# A nanobody against the head-tail adaptor protein of Nostoc linckia

Target sequence: MGEPFTFQPVNGQAGSKYGIFRDAYTGVDTDGVSIATVEPTIGVRLSDFSQAPRRMDICIIRGVTYRVLRSEPDGDGGSMLYLEKTGVS

Starting nanobody, numbered sequentially along the chain: EVQLVESGGGLVQAGGSLRLSCAASGFTFSDFYGYWYRQAPGKEREWVAAIDSYGDTEYADSVKGRFTISRDNSKNTVYLQMNSLKPEDTAVYYCNVKILYRNHPLQSYWGQGTQVTVSS

This is the structural model for those sequences.
């Protein structure tokens, strides 16, 4: 249902997890005016984690390294992780 | 070529303080996470604290309020200020740095460790 990615928690060992990745894009508001870049996200199920993902955790998705900026639980066992691509090349 | 050199360990009485330093060399970019771990004799290595590229911090419950991790990007150095030390803080303390390369495997480096001994 999702795609595999590597998850490195701040306080543990890396492991393979599954999530629904949505890459970054520039959004438009209801007026059709370009307003903001939508940051990349990955939707996950919290039961797949020994502790909820949080700021400072690292995701490697399709070979690209992201840091987690925040996690927004949906109240139904899932969470949306908001990501930032790292800058070291 | 990346090297980490820890310093600042030693013997201190309970209630005392120490400041550990971890000087990193072999890279010139500041997008790294700094970590401290510790290992007491006969125990597994445990995470103590972390600091991200923006200076945000996280701590193990056992050290919250007593230890402070910080960084100086101009010196590529990570610090651990340890206050109100207890005998159970006795351990070898290890610095760990993860360099966040965009399109490469996560690169992780470890220092040699520095001994901290807290006497009662």
């Amino acid at each position: 249902m999702g795609e595999p990615f590597t998850f490195q928690p701040v306080n543990g060992q890396a492991g393979s997890k599954y999530g629904i990745f949505r890459d970054a894009y520039t959004g438009v508001d209801t007026d059709g005016v370009s307003i903001a870049t939508v940051e990349p996200t990955i939707g996950v199920r919290l039961s797949d984690f020994s502790q909820a993902p949080r700021r400072m955790d690292i995701c490697i998705i399709r070979g690209v390294t992201y840091r987690v900026l925040r996690s927004e639980p949906d109240g139904d066992g899932g969470s949306m992780l908001y990501l930032e691509k790292t800058g070291v090349s | 070529e990346v090297q980490l050199v820890e310093s600042g360990g030693g013997l201190v009485q309970a209630g005392g303080s120490l400041r550990l330093s971890c000087a990193a060399s072999g890279f010139t970019f500041s997008d790294f996470y700094g970590y401290w771990y510790r290992q007491a004799p006969g125990k597994e290595r445990e995470w103590v604290a972390a600091i991200d590229s923006y200076g945000d911090t996280e701590y193990a419950d056992s050290v919250k309020g007593r230890f402070t991790i910080s960084r100086d990007n101009s010196k590529n150095t990570v610090y651990l200020q340890m206050n109100s030390l207890k005998p159970e803080d006795t351990a070898v303390y290890y610095c760990n740095v993860k360099i966040l390369y965009r399109n490469h495997p996560l690169q992780s480096y470890w220092g040699q460790g520095t001994q901290v001994t807290v006497s009662s």

The structures and effects described here are a model's predictions, plausible but untested by experiment.

## The CDR2 and CDR3 contacts

Trial 1 swaps binder Glu58 to Gln and Leu106 to Phe, and the variant is predicted to bind much more weakly. Glu58 forms a salt bridge with target Arg54, while Leu106 rests against target Gln8 and Ile58. The variant has no reliable pose, and either the lost charge or the added bulk could be responsible.

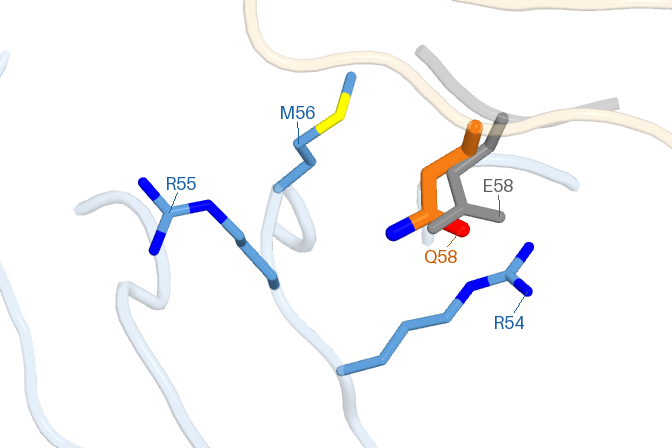
Glu58 to Gln beside target Arg54, Arg55 and Met56, with the old side chain gray, the new one orange and target residues blue. Each close-up shows one of several predicted models, with close polar atoms joined by dashes; the text follows the consensus of the predictions, so the two can differ.

Trial 2 changes binder Ala50 to Trp and Tyr101 to Phe. Predicted binding is far weaker. Ala50 only grazes target Val10 and Met56, and Tyr101 hydrogen-bonds to target Thr65 through its backbone, which Phe shares. Crowding by Trp is therefore plausible, though no clear pose emerges to confirm it.

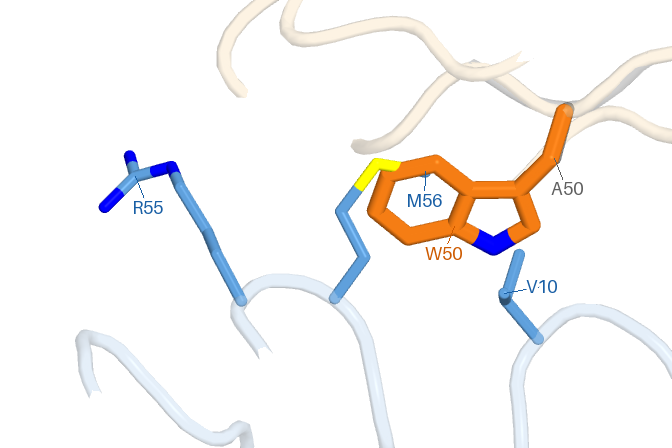
Ala50 to Trp near target Val10, Arg55 and Met56, with the variant overlaid on the parent's pose.

Trial 3 swaps binder Leu100 to Phe, which is predicted to bind more tightly. Leu lies against target Ile58 and Thr86. Phe gives up a backbone hydrogen bond to Thr86 but extends the packing to target Thr65 and Arg67, suggesting that a broad ring covers this strand surface better. This variant becomes the parent sequence, the basis for further swaps and comparisons.

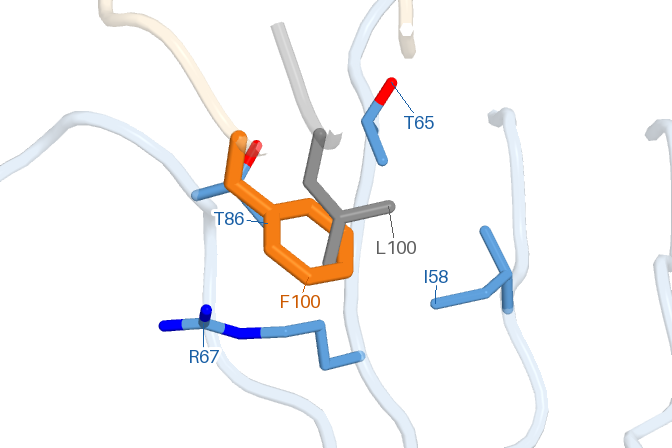
Leu100 to Phe with target Ile58, Thr65, Arg67 and Thr86.

## The surface around target Val10 and Ile58

In trial 4, binder Lys98 to Trp gives much weaker predicted binding. Lys98 only brushes target Gln8 and Ile58, and the variant finds no dependable pose. The large indole may not fit among its present neighbors.

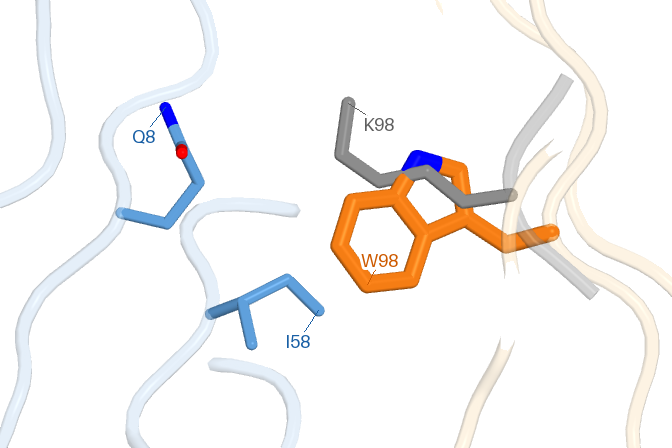
Lys98 to Trp near target Gln8 and Ile58.

Trial 5 changes binder Phe100 to Met, and the model predicts far weaker binding. The ring's packing against target Ile58, Thr65, Arg67 and Thr86 gives way to an uncertain pose. Since Leu also supports a pose, shape or rigidity may matter more here than hydrophobicity alone.

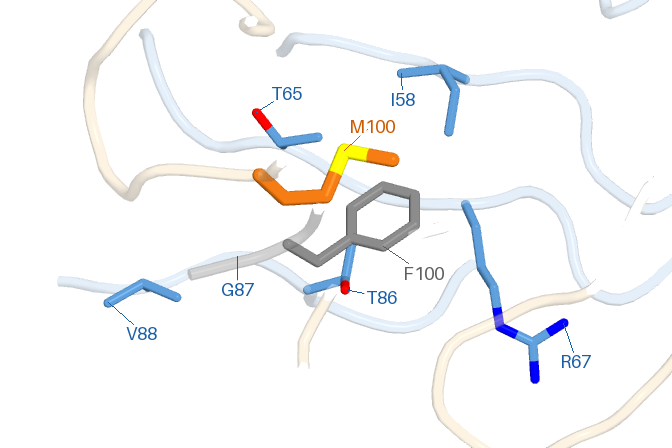
Phe100 to Met with target Ile58, Thr65, Arg67, Thr86, Gly87 and Val88.

Trial 6 combines binder Tyr35 to Leu with Lys98 to Trp. The pair is predicted to bind more tightly. Leu35 preserves the contact with target Val10, and Trp98 spreads across target Gln8, Val10 and Ile58. Because Trp98 is unfavorable with Tyr35 in trial 4, the smaller Leu probably makes room for it. Both swaps enter the parent sequence.

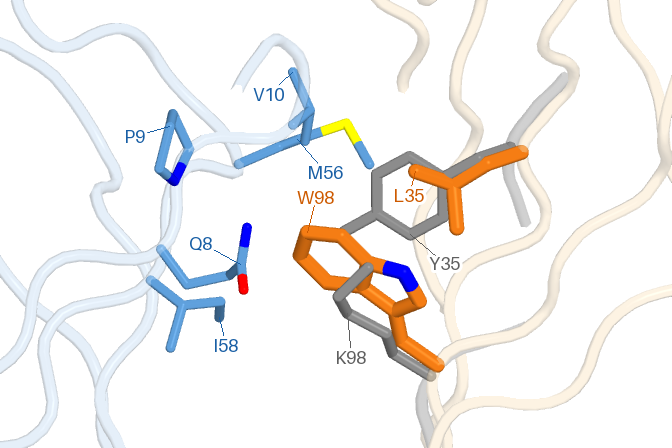
Lys98 to Trp and Tyr35 to Leu with target Gln8, Pro9, Val10, Met56 and Ile58.

## The polar rim and the packing beside it

Trial 7 swaps binder Tyr54 to Glu and Glu58 to Ala, and predicted binding weakens. Tyr54 packs against and hydrogen-bonds to target Glu84, whereas Glu54 makes no lasting contact. Ala58 cannot form the salt bridges that Glu58 now makes with target Arg54 and Arg55. Either loss could contribute.

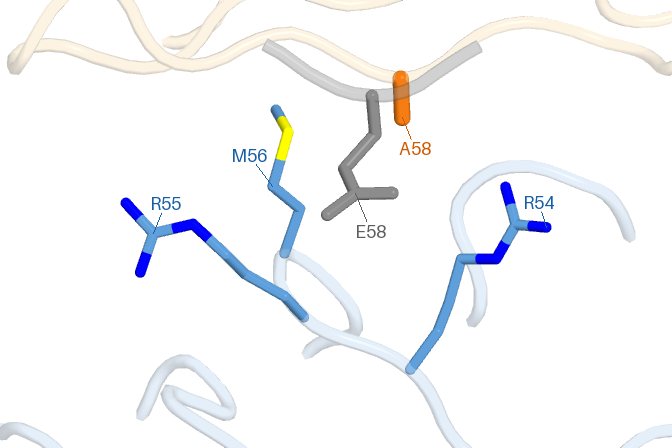
Glu58 to Ala beside target Arg54, Arg55 and Met56.

With binder Tyr54 to Lys and Trp98 to Arg, trial 8 is predicted to bind more weakly. Despite its complementary charge, Lys54 does not hold on to target Glu84. Arg98 still touches target Gln8 but leaves Val10 and Ile58, nonpolar residues that probably suit an indole better.

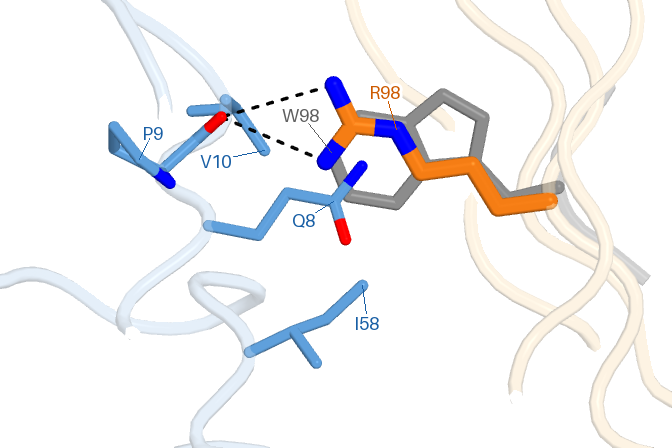
Trp98 to Arg with target Gln8, Pro9, Val10 and Ile58.

Trial 9 changes binder Asp31 to His, with much weaker predicted binding as the result. Asp31 forms a salt bridge with target Arg67 and a hydrogen bond to the backbone of target Gly87. His merely rests on Gly87. Binder Asp52 shifts its salt bridge from target Arg55 to Arg67, apparently without making up the loss.

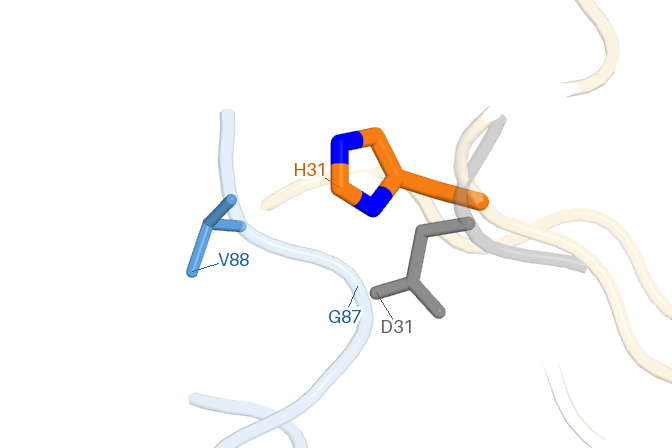
Asp31 to His near target Gly87 and Val88, with the old binder overlaid on the new pose.

Trial 10 swaps binder Tyr33 to Ile and Tyr54 to Ile. This variant is predicted to bind far more weakly. Ile33 still touches target Met56 but loses tyrosine's hydrogen bond to its backbone and the packing against target Ile58. Ile54 makes no stable contact. Both positions may need the reach and hydroxyl of tyrosine.

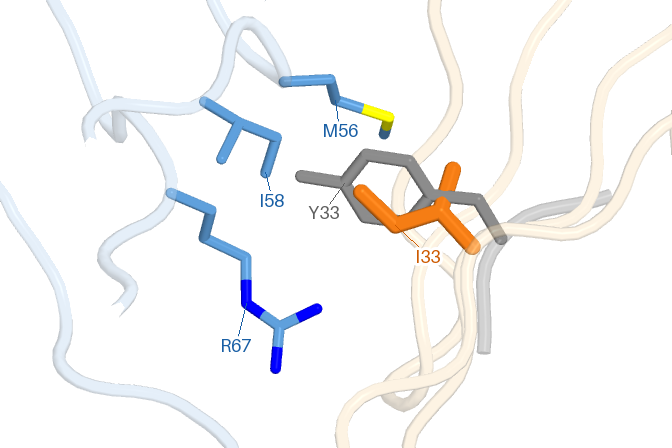
Tyr33 to Ile with target Met56, Ile58 and Arg67.

In trial 11, binder Leu35 to Tyr and Trp98 to Leu sharply weaken predicted binding. The parent residues meet at target Val10, and with the large and small side chains exchanged no convincing pose remains. A ring at 35 does not seem to substitute for one at 98.

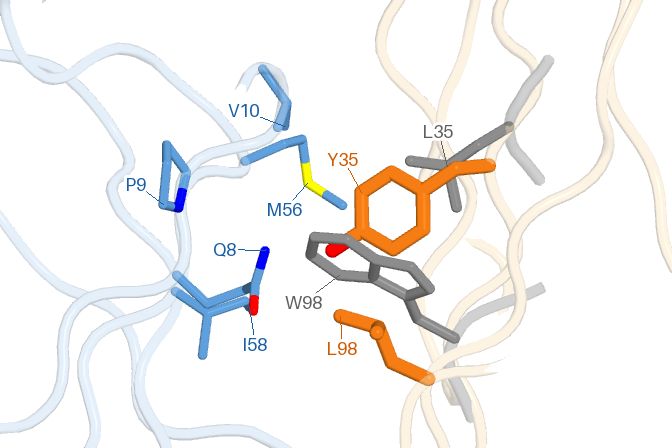
Trp98 to Leu and Leu35 to Tyr with target Gln8, Pro9, Val10, Met56 and Ile58.

Trial 12 pairs binder Asp31 to Pro with Trp98 to Leu, and is predicted to bind much more weakly. Pro31 touches target Gly87 but cannot pair with target Arg67, which binder Asp52 and Asp56 engage instead. Leu98 loses target Val10 and scarcely reaches Gln8 and Ile58, so missing charge and missing bulk may both matter.

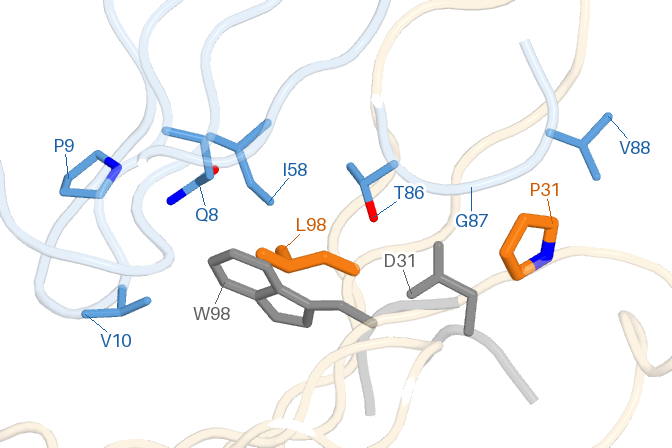
Trp98 to Leu and Asp31 to Pro with target Gln8, Pro9, Val10, Ile58, Thr86, Gly87 and Val88.

## Target Met56 and the surrounding arginines

Trial 13 changes binder Tyr33 to Asn and Asp52 to Glu. Binding is predicted to be far weaker. Asn33 hydrogen-bonds to target Arg67 but abandons target Met56 and Ile58. Glu52 stays against Met56 yet, despite keeping the charge, loses the salt bridge to target Arg55. The new hydrogen bond seems a poor exchange for these contacts.

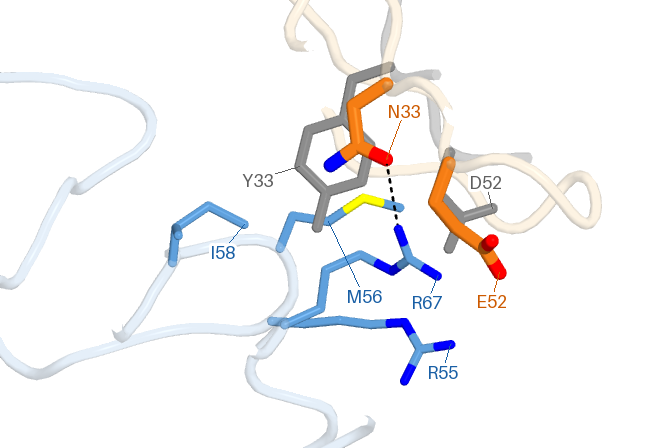
Tyr33 to Asn and Asp52 to Glu with target Arg55, Met56, Ile58 and Arg67.

For trial 14, binder Leu35 to Phe and Glu58 to Tyr, the prediction is much weaker binding. Phe35 reaches target Met56 as well as Val10, but binder Tyr37 and Trp47 lose their hold on Val10, possibly through crowding. Tyr58 remains on Met56 without the salt bridges to target Arg54 and Arg55.

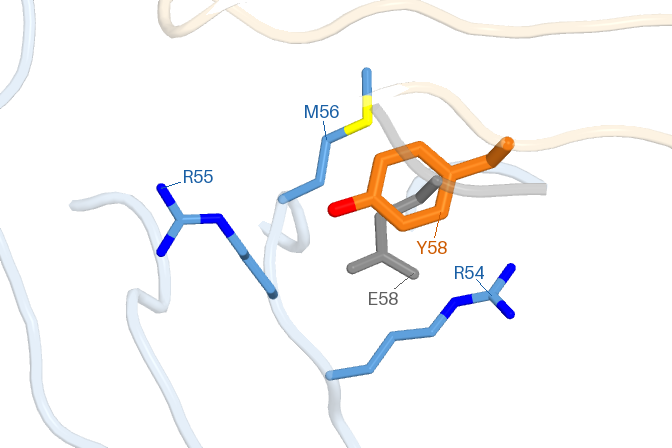
Glu58 to Tyr beside target Arg54, Arg55 and Met56.

Trial 15 swaps binder Asp56 to Gln and Leu106 to Ile, and the variant is predicted to bind more tightly. Gln56 still lies against target Arg55, with a hydrogen bond replacing the salt bridge, and binder Asp52 also loses its bridge to that arginine. Leu106 only skims target Gln8, whereas Ile106 sits on target Ile58 and Thr65. This packing may outweigh the lost ion pairs, although neither swap is tested alone. The parent sequence takes both.

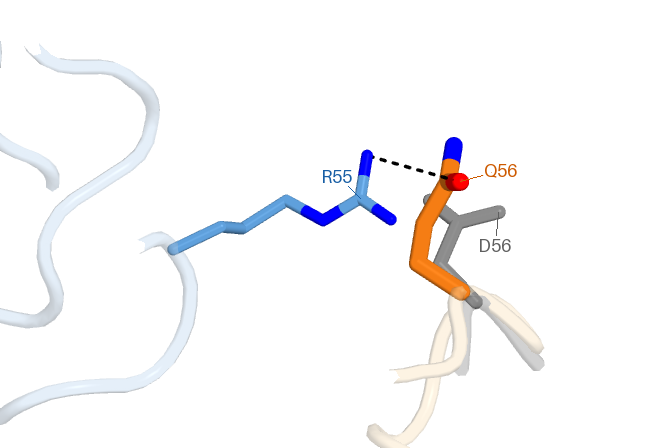
Asp56 to Gln beside target Arg55.

Trial 16 changes binder Asp52 to Phe and Phe100 to Asp. Predicted binding falls steeply. Asp52 lies against target Met56, and Phe100 covers target Ile58, Thr65 and Thr86. The variant has no trustworthy pose, perhaps because it puts a charge on a surface that suits a ring, or because Phe52 is too bulky.

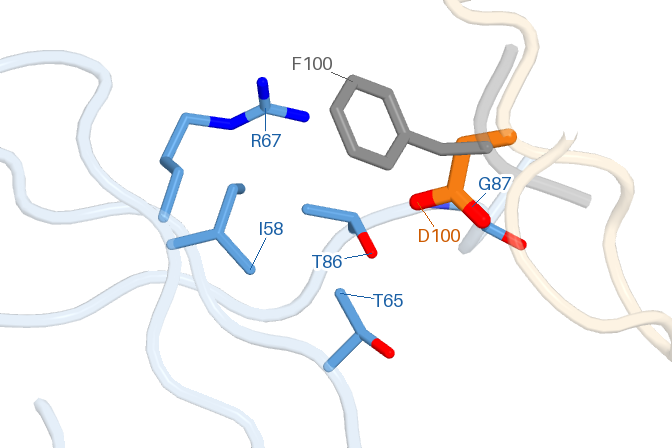
Phe100 to Asp near target Ile58, Thr65, Arg67, Thr86 and Gly87, with the variant overlaid on the parent's pose.

## The interface as a whole

The best design is that of trial 15, carrying Tyr35 to Leu, Asp56 to Gln, Lys98 to Trp, Leu100 to Phe and Leu106 to Ile. It has a confidently modelled interface and is predicted to bind far more tightly than the starting nanobody.

Final sequence: EVQLVESGGGLVQAGGSLRLSCAASGFTFSDFYGLWYRQAPGKEREWVAAIDSYGQTEYADSVKGRFTISRDNSKNTVYLQMNSLKPEDTAVYYCNVWIFYRNHPIQSYWGQGTQVTVSS

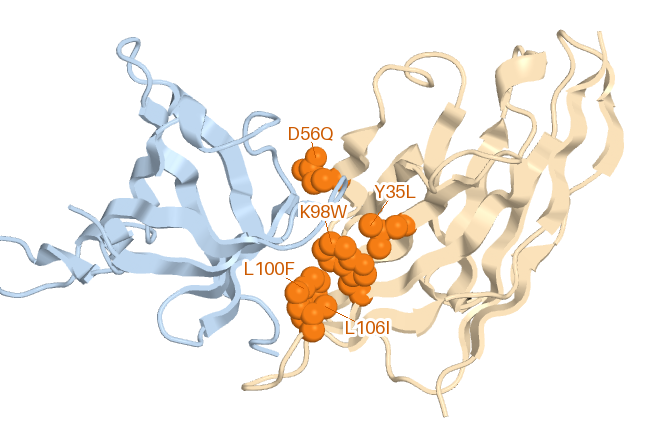
The final complex, with the target pale blue, the binder pale orange and side chains that differ from the start as orange spheres.

The predictions favor close packing over target Val10, Met56 and Ile58. Binder Tyr33, Trp98 and Phe100 supply the rings, Ile106 adds branched packing, and the modest Leu35 appears necessary to accommodate Trp98. At the rim, they favor binder Asp31 facing target Arg67, Glu58 facing target Arg54 and Arg55, and Tyr54 donating a hydrogen bond to target Glu84. A neutral amide suffices at binder position 56.

The predictions argue against Met at binder position 100, Tyr35 alongside Trp98, and His at 31. With less certainty, because the swaps come in pairs, they also disfavor removing the charge at 58, replacing the tyrosines at 33 and 54, giving up the indole at 98, and adding bulk at 50 or 52.